How can one binder cover a greasy protein surface while accommodating the long, charged side chains mixed into it? That is the problem posed by this largely helical site on a bacterial GIY-YIG domain-containing protein, where aromatic and aliphatic residues lie alongside lysines and arginine. The binder is a nanobody. All structures and binding effects here are inferred by computation, not measured.

Target sequence: MKDYYVYILLCNDGSYYTGMTSNMDARLWQHNNAYFPECYTASRLPLKLVYQTTFSDKYQAFDFEHRIKGWSRKKKQALISVDWNALSKVNN

Starting nanobody: QVQLQESGGGLVQAGGSLRLSCVASGRTVDFLFTVWFRQAPGKERKFVAAIMDDITLYAESVKGRFTISRDNAKNTVHLQMNSLKPEDTAVYYCHSVDAETVKHYWGKGTQVTVSS

Here is the predicted structure of the unmutated complex.
């Protein structure tokens, strides 16, 4: 079984980036090193990981990421402000 | 000042059910972002269930047994807890975050005790 992560980064310009990955360490390295120069975050370093949640089902992770990606800034701030006991595994 | 108030806790035998409610006193809280946490004695507070806009999330330990819902007409959030186990024994806290102001509200908790 593989874990899937949905995460939010706070960018240097104050914007948020929402993403999904199966390898959080590798993906954070890519972001922090601007490994993909066309990525939204590549021109907005430094970054801070401000939200992360874990799913066991990639469809549930994708659905959650898609839905929260479209949220207003205020909704994302509300989500980020809750102390979720980071890395807890969740389901829809 | 806004305060959240939980109700519906109590003593129940394993396999039983309880329905928790969370309401606000004072001004209206929209409960758009509401999370139930629980804390057993000597343990850290743990996530149970959340309703955020139209998304619900559950901890693995309660999935299929617990259901969170929001009643906008009554401005109340519920946690229906079925098939209760002794491991569910804890103080249950309602936590809400106002999506516009990012202000946090907590209740004082309600005790749930599940006997074997």
């Amino acid at each position: 079984m593989k874990d899937y992560y949905v995460y939010i980064l706070l960018c240097n310009d104050g914007s948020y980036y929402t993403g999904m990955t199966s390898n959080m360490d590798a993906r954070l390295w890519q972001h922090n090193n601007a490994y993909f120069p066309e990525c939204y975050t590549a021109s907005r370093l430094p970054l801070k990981l401000v939200y992360q949640t874990t799913f066991s089902d990639k469809y549930q992770a994708f659905d959650f990421e898609h839905r929260i990606k479209g949220w207003s800034r205020k909704k994302k701030q509300a989500l980020i402000s809750v102390d979720w006991n980071a890395l807890s595994k969740v389901n829809n | 000042q806004v305060q959240l108030q939980e109700s519906g806790g109590g003593l129940v035998q394993a396999g039983g059910s309880l329905r928790l409610s969370c309401v606000a006193s004072g001004r209206t809280v929209d409960f758009l972002f509401t999370v139930w946490f629980r804390q057993a004695p000597g343990k850290e507070r743990k996530f149970v269930a959340a309703i955020m806009d139209d998304i619900t999330l559950y901890a693995e330990s309660v999935k299929g047994r617990f259901t969170i819902s929001r009643d906008n007409a009554k401005n109340t959030v519920h946690l229906q807890m079925n098939s209760l186990k002794p491991e569910d024994t804890a103080v249950y806290y309602c936590h809400s975050v106002d999506a516009e102001t990012v202000k946090h509200y907590w209740g004082k908790g309600t005790q749930v005790t599940v006997s074997s």

Residues are numbered sequentially along each chain, not by an antibody scheme. At the start, the binder's CDR1 sets Phe33 against target Trp71, Lys75, Ala78 and Leu79. CDR2 covers the aromatic patch around target Phe64 and forms salt bridges to Arg67 and Lys75, while CDR3 follows the target helix from Lys74 to Ser81. Each trial applies swaps to the incumbent, the best design so far, and is judged against it.

## Trial 1

What does A99V + V102L, enlarging two CDR3 side chains, do?

Prediction: The design is predicted to bind more tightly and becomes the incumbent. Ala99 only grazes the target, whereas Val99 rests against its Lys74 and Lys75. Leu102 keeps the valine's contact with target Gln77 and adds Ala78. Lysine has a long hydrocarbon stem, so both swaps plausibly improve nonpolar packing.

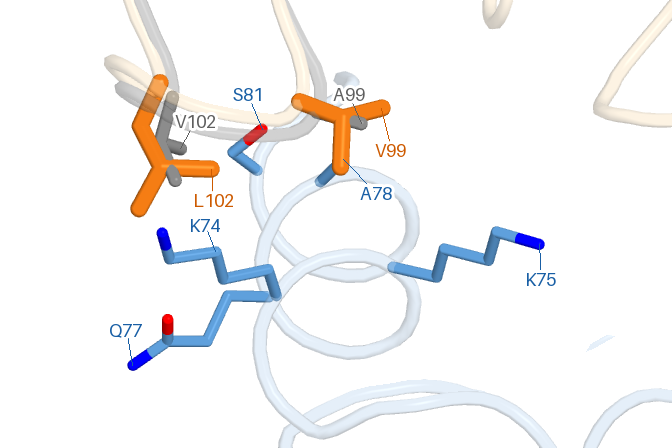
A99V + V102L near target Lys74, Lys75, Gln77 and Ala78, with old side chains gray, new ones orange and target residues blue. The close-ups each come from a single predicted structure, whose polar contacts are dashed; only those that persist from model to model count as bonds in the text.

## Trial 2

How does E100W + L102A, also in CDR3, fare?

Prediction: It ranks lower. Trp100 leans on target Lys74 but cannot replace the glutamate's salt bridge, and Ala102 loses the leucine's hold on target Gln77 and Ala78. The binder also shifts, so either loss or the repositioning could be responsible.

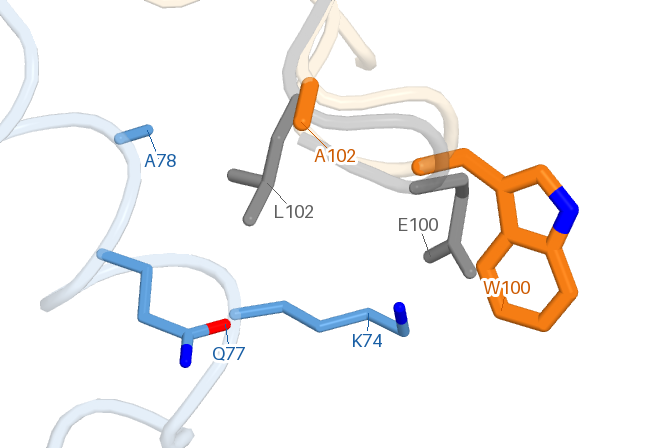
E100W + L102A beside target Lys74, Gln77 and Ala78.

## Trial 3

What follows from M52L + D54E in CDR2?

Prediction: The ranking is essentially unchanged, and the incumbent stays. Met52 touches target Phe64, Trp71, Leu79 and Trp84, while leucine keeps only Phe64 and Trp71. Glu54 gives up the aspartate's salt bridge and backbone hydrogen bond to target Arg67. The contacts do not explain why these losses cost so little.

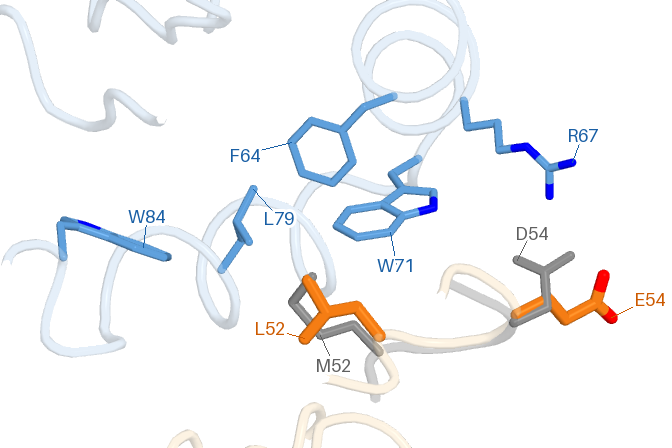
M52L + D54E with target Phe64, Arg67, Trp71, Leu79 and Trp84.

## Trial 4

What happens when M52F + V97F adds rings to CDR2 and CDR3?

Prediction: The design scores far below the incumbent. Phe52 keeps the methionine's partners except target Phe64, and Phe97 extends the valine's contact with target Ala78 to Ser81. The binder moves, however, and its Leu102 leaves target Gln77 and Ala78. The rings may be too bulky for the original fit.

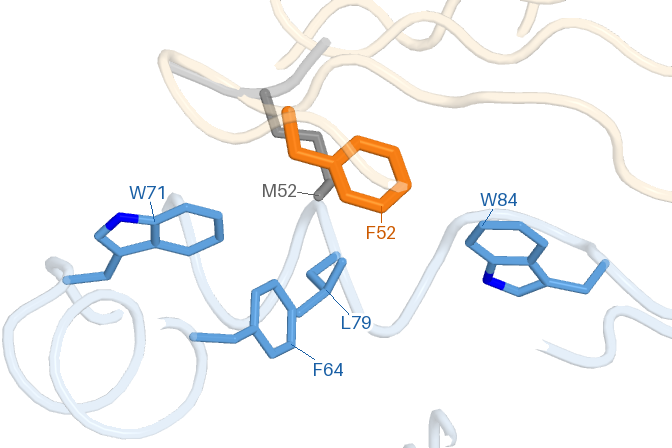
M52F among target Phe64, Trp71, Leu79 and Trp84.

## Trial 5

Where does M52L + T56L, in CDR2, rank?

Prediction: It comes out about level and is not kept. Leu52 holds target Trp71 and Trp84 but lets go of Phe64 and Leu79. Binder position 56 only brushes the target's C-terminus, as threonine or leucine. Methionine's wider reach again seems dispensable.

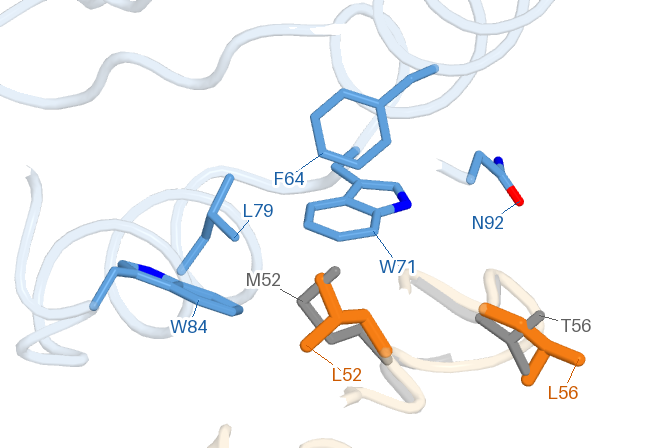
M52L + T56L with target Phe64, Trp71, Leu79, Trp84 and Asn92.

## Trial 6

What is the effect of I55R + T56Q in CDR2?

Prediction: These swaps are expected to reduce affinity. Binder Ile55 nestles against target Phe64, Arg67 and Trp71. Arginine gains a salt bridge to target Asp63, but loses Trp71 and brings its positive charge near Arg67, which may outweigh the gain. Binder Gln56 finds no lasting partner.

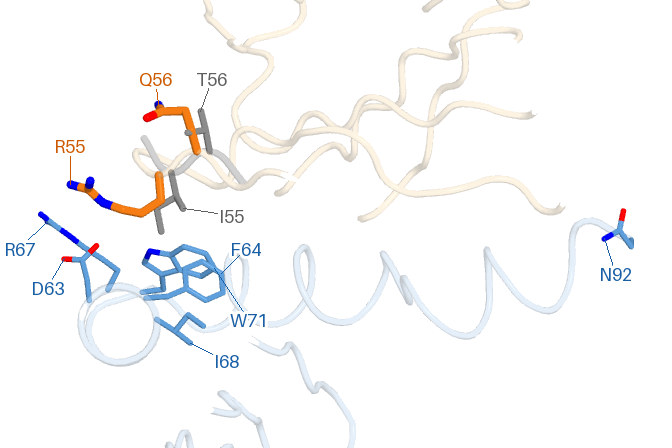
I55R + T56Q near target Asp63, Phe64, Arg67 and Trp71.

## Trial 7

How does D30S + K103E, altering charges in CDR1 and CDR3, compare?

Prediction: The calculation favors it, and both swaps are carried forward. Neither position has a steady target contact before or after, although binder Glu44 now meets target Leu87. The contacts offer no clear reason. Replacing lysine with glutamate in a loop facing a basic helix might help at a distance.

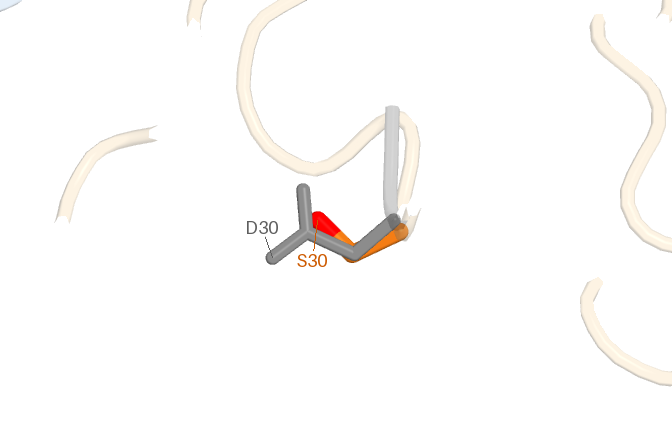
D30S, with no target residue close enough to be drawn.

## Trial 8

What comes of M52Y + H104Y, placing tyrosines in CDR2 and CDR3?

Prediction: The design is predicted to bind much more weakly. Tyr52 abandons the methionine's hydrophobic partners for target Lys75. Tyr104 loses the histidine's hydrogen bond and packing with target Ser81, and binder Glu100 loses its salt bridge to target Lys74. Either tyrosine may be too large for its place.

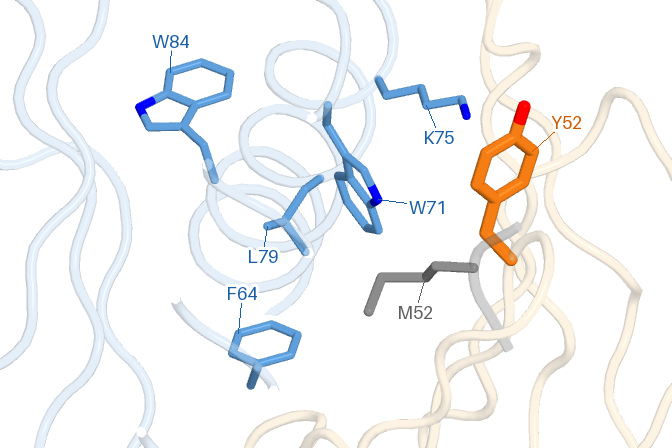
M52Y with target Phe64, Trp71, Lys75, Leu79 and Trp84.

## Trial 9

How does V35Y + M52L, in CDR1 and CDR2, fare?

Prediction: It scores above the incumbent and replaces it. Where Val35 touches target Trp84, Tyr35 lies against target Val82, and Leu52 retains only target Trp71. The binder resettles, bringing its Phe47 onto target Val90 and its His104 onto target Val82. Since M52L appears in two neutral trials, the tyrosine and the new seating are plausible causes, though neither swap is tested alone.

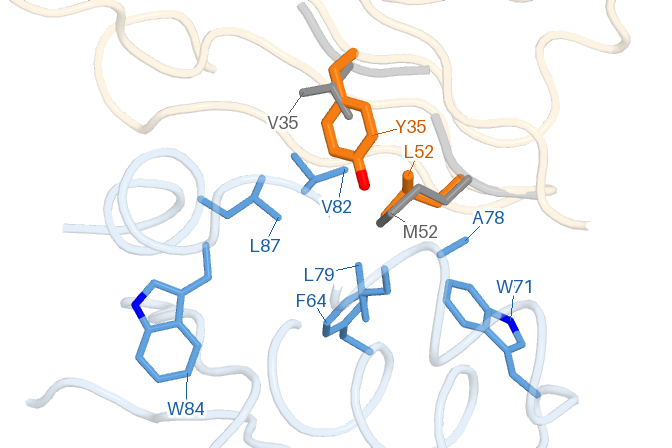
V35Y + M52L near target Phe64, Trp71, Val82 and Trp84.

## Trial 10

What does L52F + D53Q do in CDR2?

Prediction: The pair is disfavored by the calculation. Phe52 adds target Phe64 and Leu79 to the leucine's contact with Trp71. Gln53 trades the aspartate's salt bridge with target Lys75 for a hydrogen bond and packing, and the bridge from binder Glu100 to target Lys74 disappears. Broader hydrophobic contact apparently does not ensure a better fit.

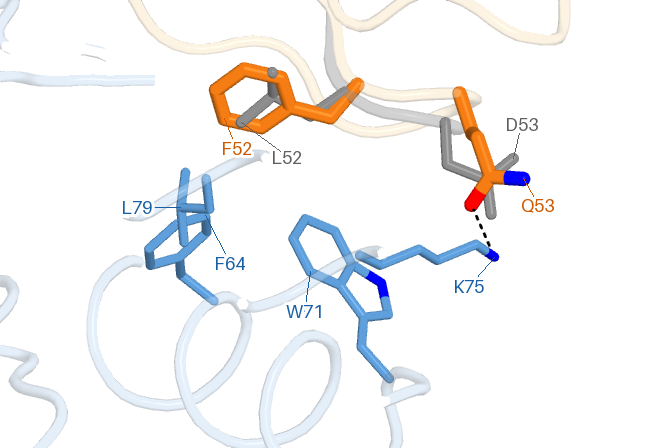
L52F + D53Q beside target Phe64, Trp71, Lys75 and Leu79.

## Trial 11

Where does V97F + H104Q, in CDR3, leave the design?

Prediction: It ranks far lower. Phe97 leaves the valine's partner, target Ala78, for Ser81 and Val82. Binder His104 covers those same residues and hydrogen-bonds to the serine, whereas Gln104 scarcely reaches it. The new ring seems a poor substitute for the valine and histidine together.

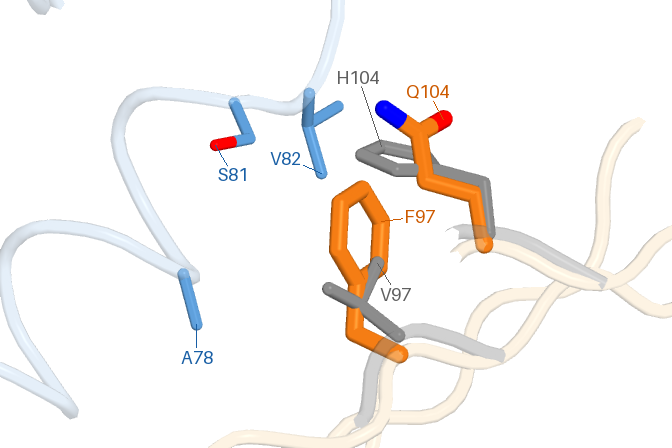
V97F + H104Q with target Ala78, Ser81 and Val82.

## Trial 12

What if F33L + Y35I makes two CDR1 aromatics aliphatic?

Prediction: Weaker binding is expected. Leu33 keeps target Ala78 but loses Trp71, Lys75 and Leu79, while Ile35 retains target Val82 and adds Trp84. The binder shifts, and its Val99 comes off both target lysines. The flat rings may help seat the neighboring loops.

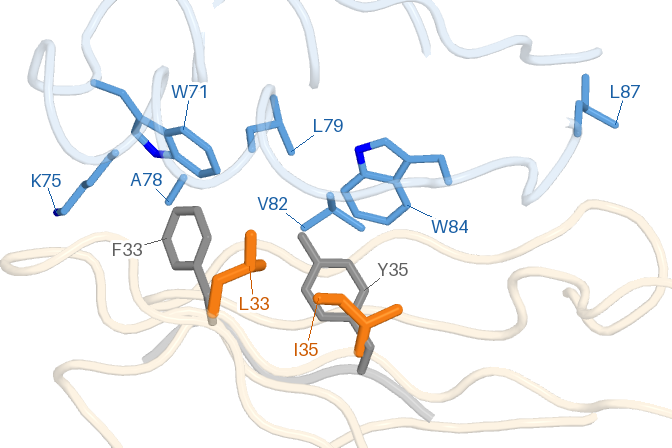
F33L + Y35I among target Trp71, Lys75, Ala78, Leu79, Val82 and Trp84.

## Trial 13

How does Y35K + L57F, in CDR1 and CDR2, compare?

Prediction: It scores far below the incumbent. Binder Phe57 meets target Phe55 and Phe64, just as the leucine does. Lys35 loses the tyrosine's packing on target Val82 and only skims that residue, Trp84 and Leu87. An unpaired charge in such oily surroundings is a likely penalty, though the larger ring could contribute.

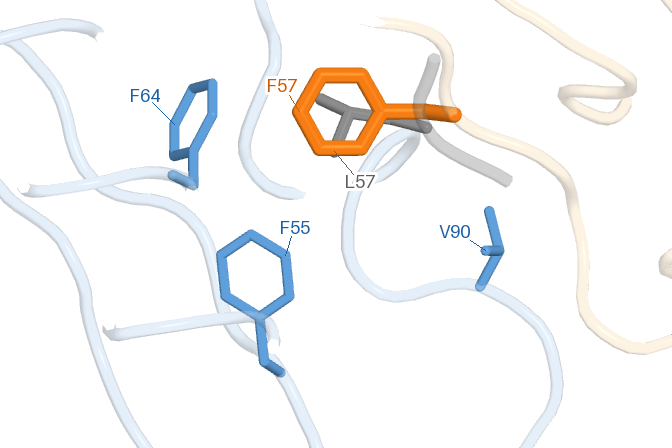
L57F beside target Phe55, Phe64 and Val90.

## Trial 14

What follows from Y35A + D53N in the same two loops?

Prediction: The swaps are expected to reduce affinity sharply. Ala35 cannot reach target Val82, and binder Val97 slips off target Ala78. Asn53 touches target Trp71 and hydrogen-bonds to Lys75, but the salt bridge is gone. Lost packing, lost charge pairing or both may account for the drop.

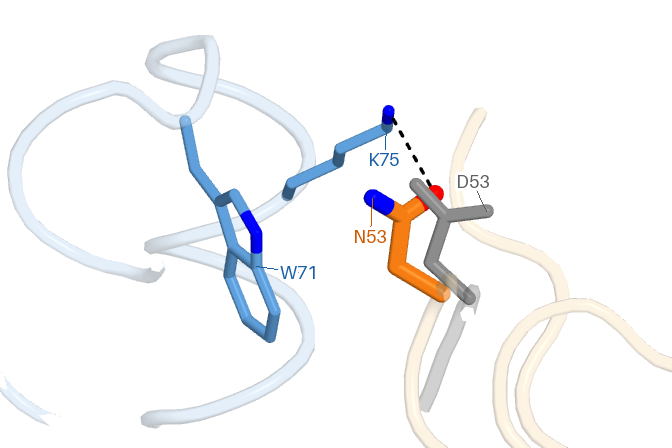
D53N with target Trp71 and Lys75.

## Trial 15

What is the effect of D53Y + A59V in CDR2?

Prediction: Computed binding hardly changes, so the incumbent stands. Tyr53 lies against target Lys75 in place of the salt bridge, and Val59, like the alanine, merely grazes the target near Lys89 and Val90. Binder Leu57 picks up target Trp84. The bridge thus appears replaceable, which cautions against blaming its loss alone in trials 10 and 14.

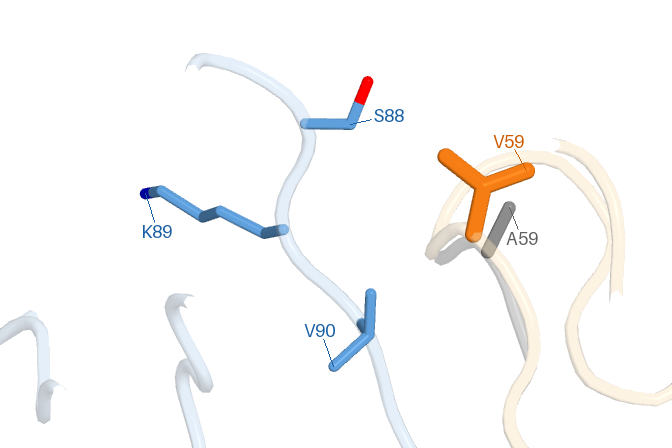
A59V near target Ser88, Lys89 and Val90.

## Trial 16

How does L52H + V99Y, in CDR2 and CDR3, rank?

Prediction: The calculation strongly disfavors it. His52 keeps the leucine's contact with target Trp71, but puts a polar ring on a hydrophobic surface. Tyr99 holds target Lys75 and loses Lys74, which also parts from its salt bridge with binder Glu100. Binder Phe33 loses target Leu79. Both polarity and bulk may be at fault.

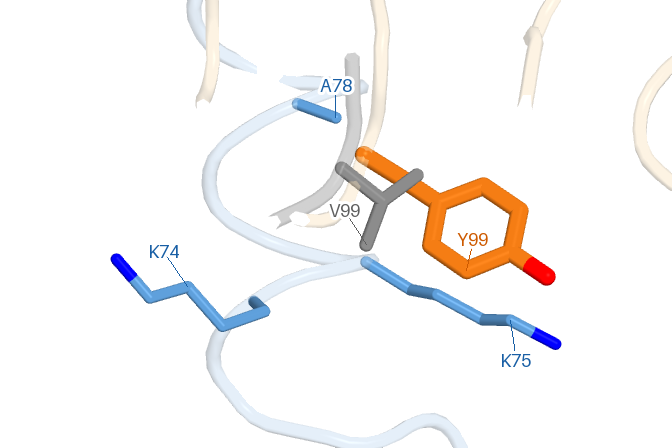
V99Y beside target Lys74, Lys75 and Ala78.

## Trial 17

What does F33M + I55Q do in CDR1 and CDR2?

Prediction: The design is predicted to bind far more weakly. Met33 keeps the phenylalanine's partners except target Leu79. Binder Gln55 retains target Arg67 but loses Phe64 and Trp71, and binder Glu100 no longer bridges to target Lys74. Poorer coverage of the hydrophobic patch is a reasonable explanation.

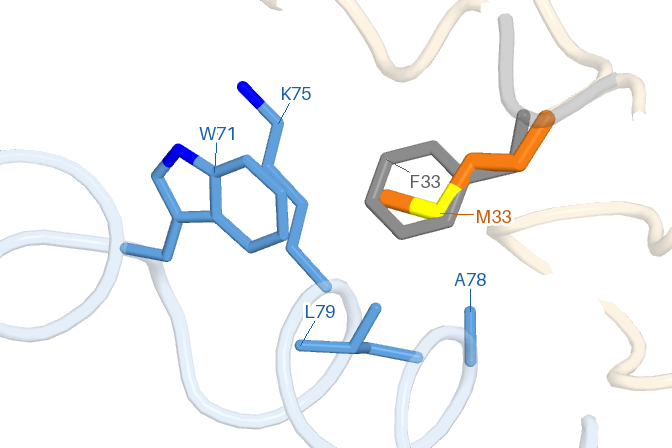
F33M with target Trp71, Lys75, Ala78 and Leu79.

## What the target wants

The best design is the incumbent from trial 9, which carries D30S + V35Y + M52L + A99V + V102L + K103E. It ranks far higher than the start, and its interface is predicted with confidence.

Final nanobody: QVQLQESGGGLVQAGGSLRLSCVASGRTVSFLFTYWFRQAPGKERKFVAAILDDITLYAESVKGRFTISRDNAKNTVHLQMNSLKPEDTAVYYCHSVDVETLEHYWGKGTQVTVSS

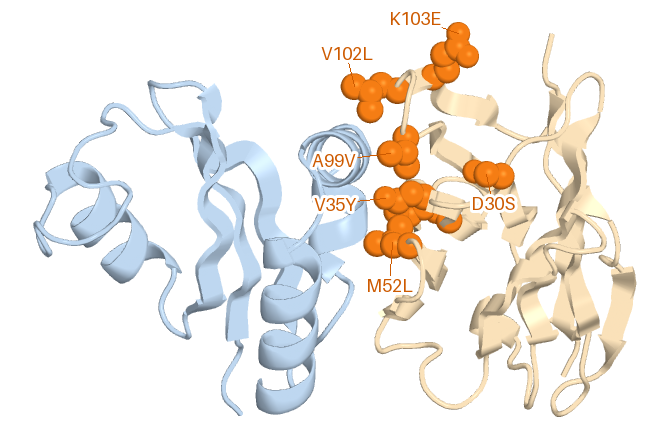
The whole final complex, with the target pale blue, the binder pale orange and side chains that differ from the start as orange spheres.

Because the swaps come in pairs, preferences at single positions are inferences. The predictions favor a hydrophobic center on the binder: Phe33 against target Trp71 and Leu79, Tyr35 against target Val82, and aliphatic Leu52, Ile55 and Leu57 over the target's aromatic patch. In CDR3 they favor medium-sized nonpolar side chains, Val97, Val99 and Leu102, along the target helix, with His104 hydrogen-bonding to target Ser81.

Around this center, binder Asp53, Asp54 and Glu100 pair with target Lys75, Arg67 and Lys74, respectively. The first two bridges can each disappear with little predicted change, whereas every trial that loses the third ranks lower.

The predictions argue against aromatic rings at binder positions 52, 97 and 99, polar or positive residues at 55, and lysine at 35. They also discourage giving up the rings at 33 and 35, shortening Leu102, or replacing Glu100 or His104.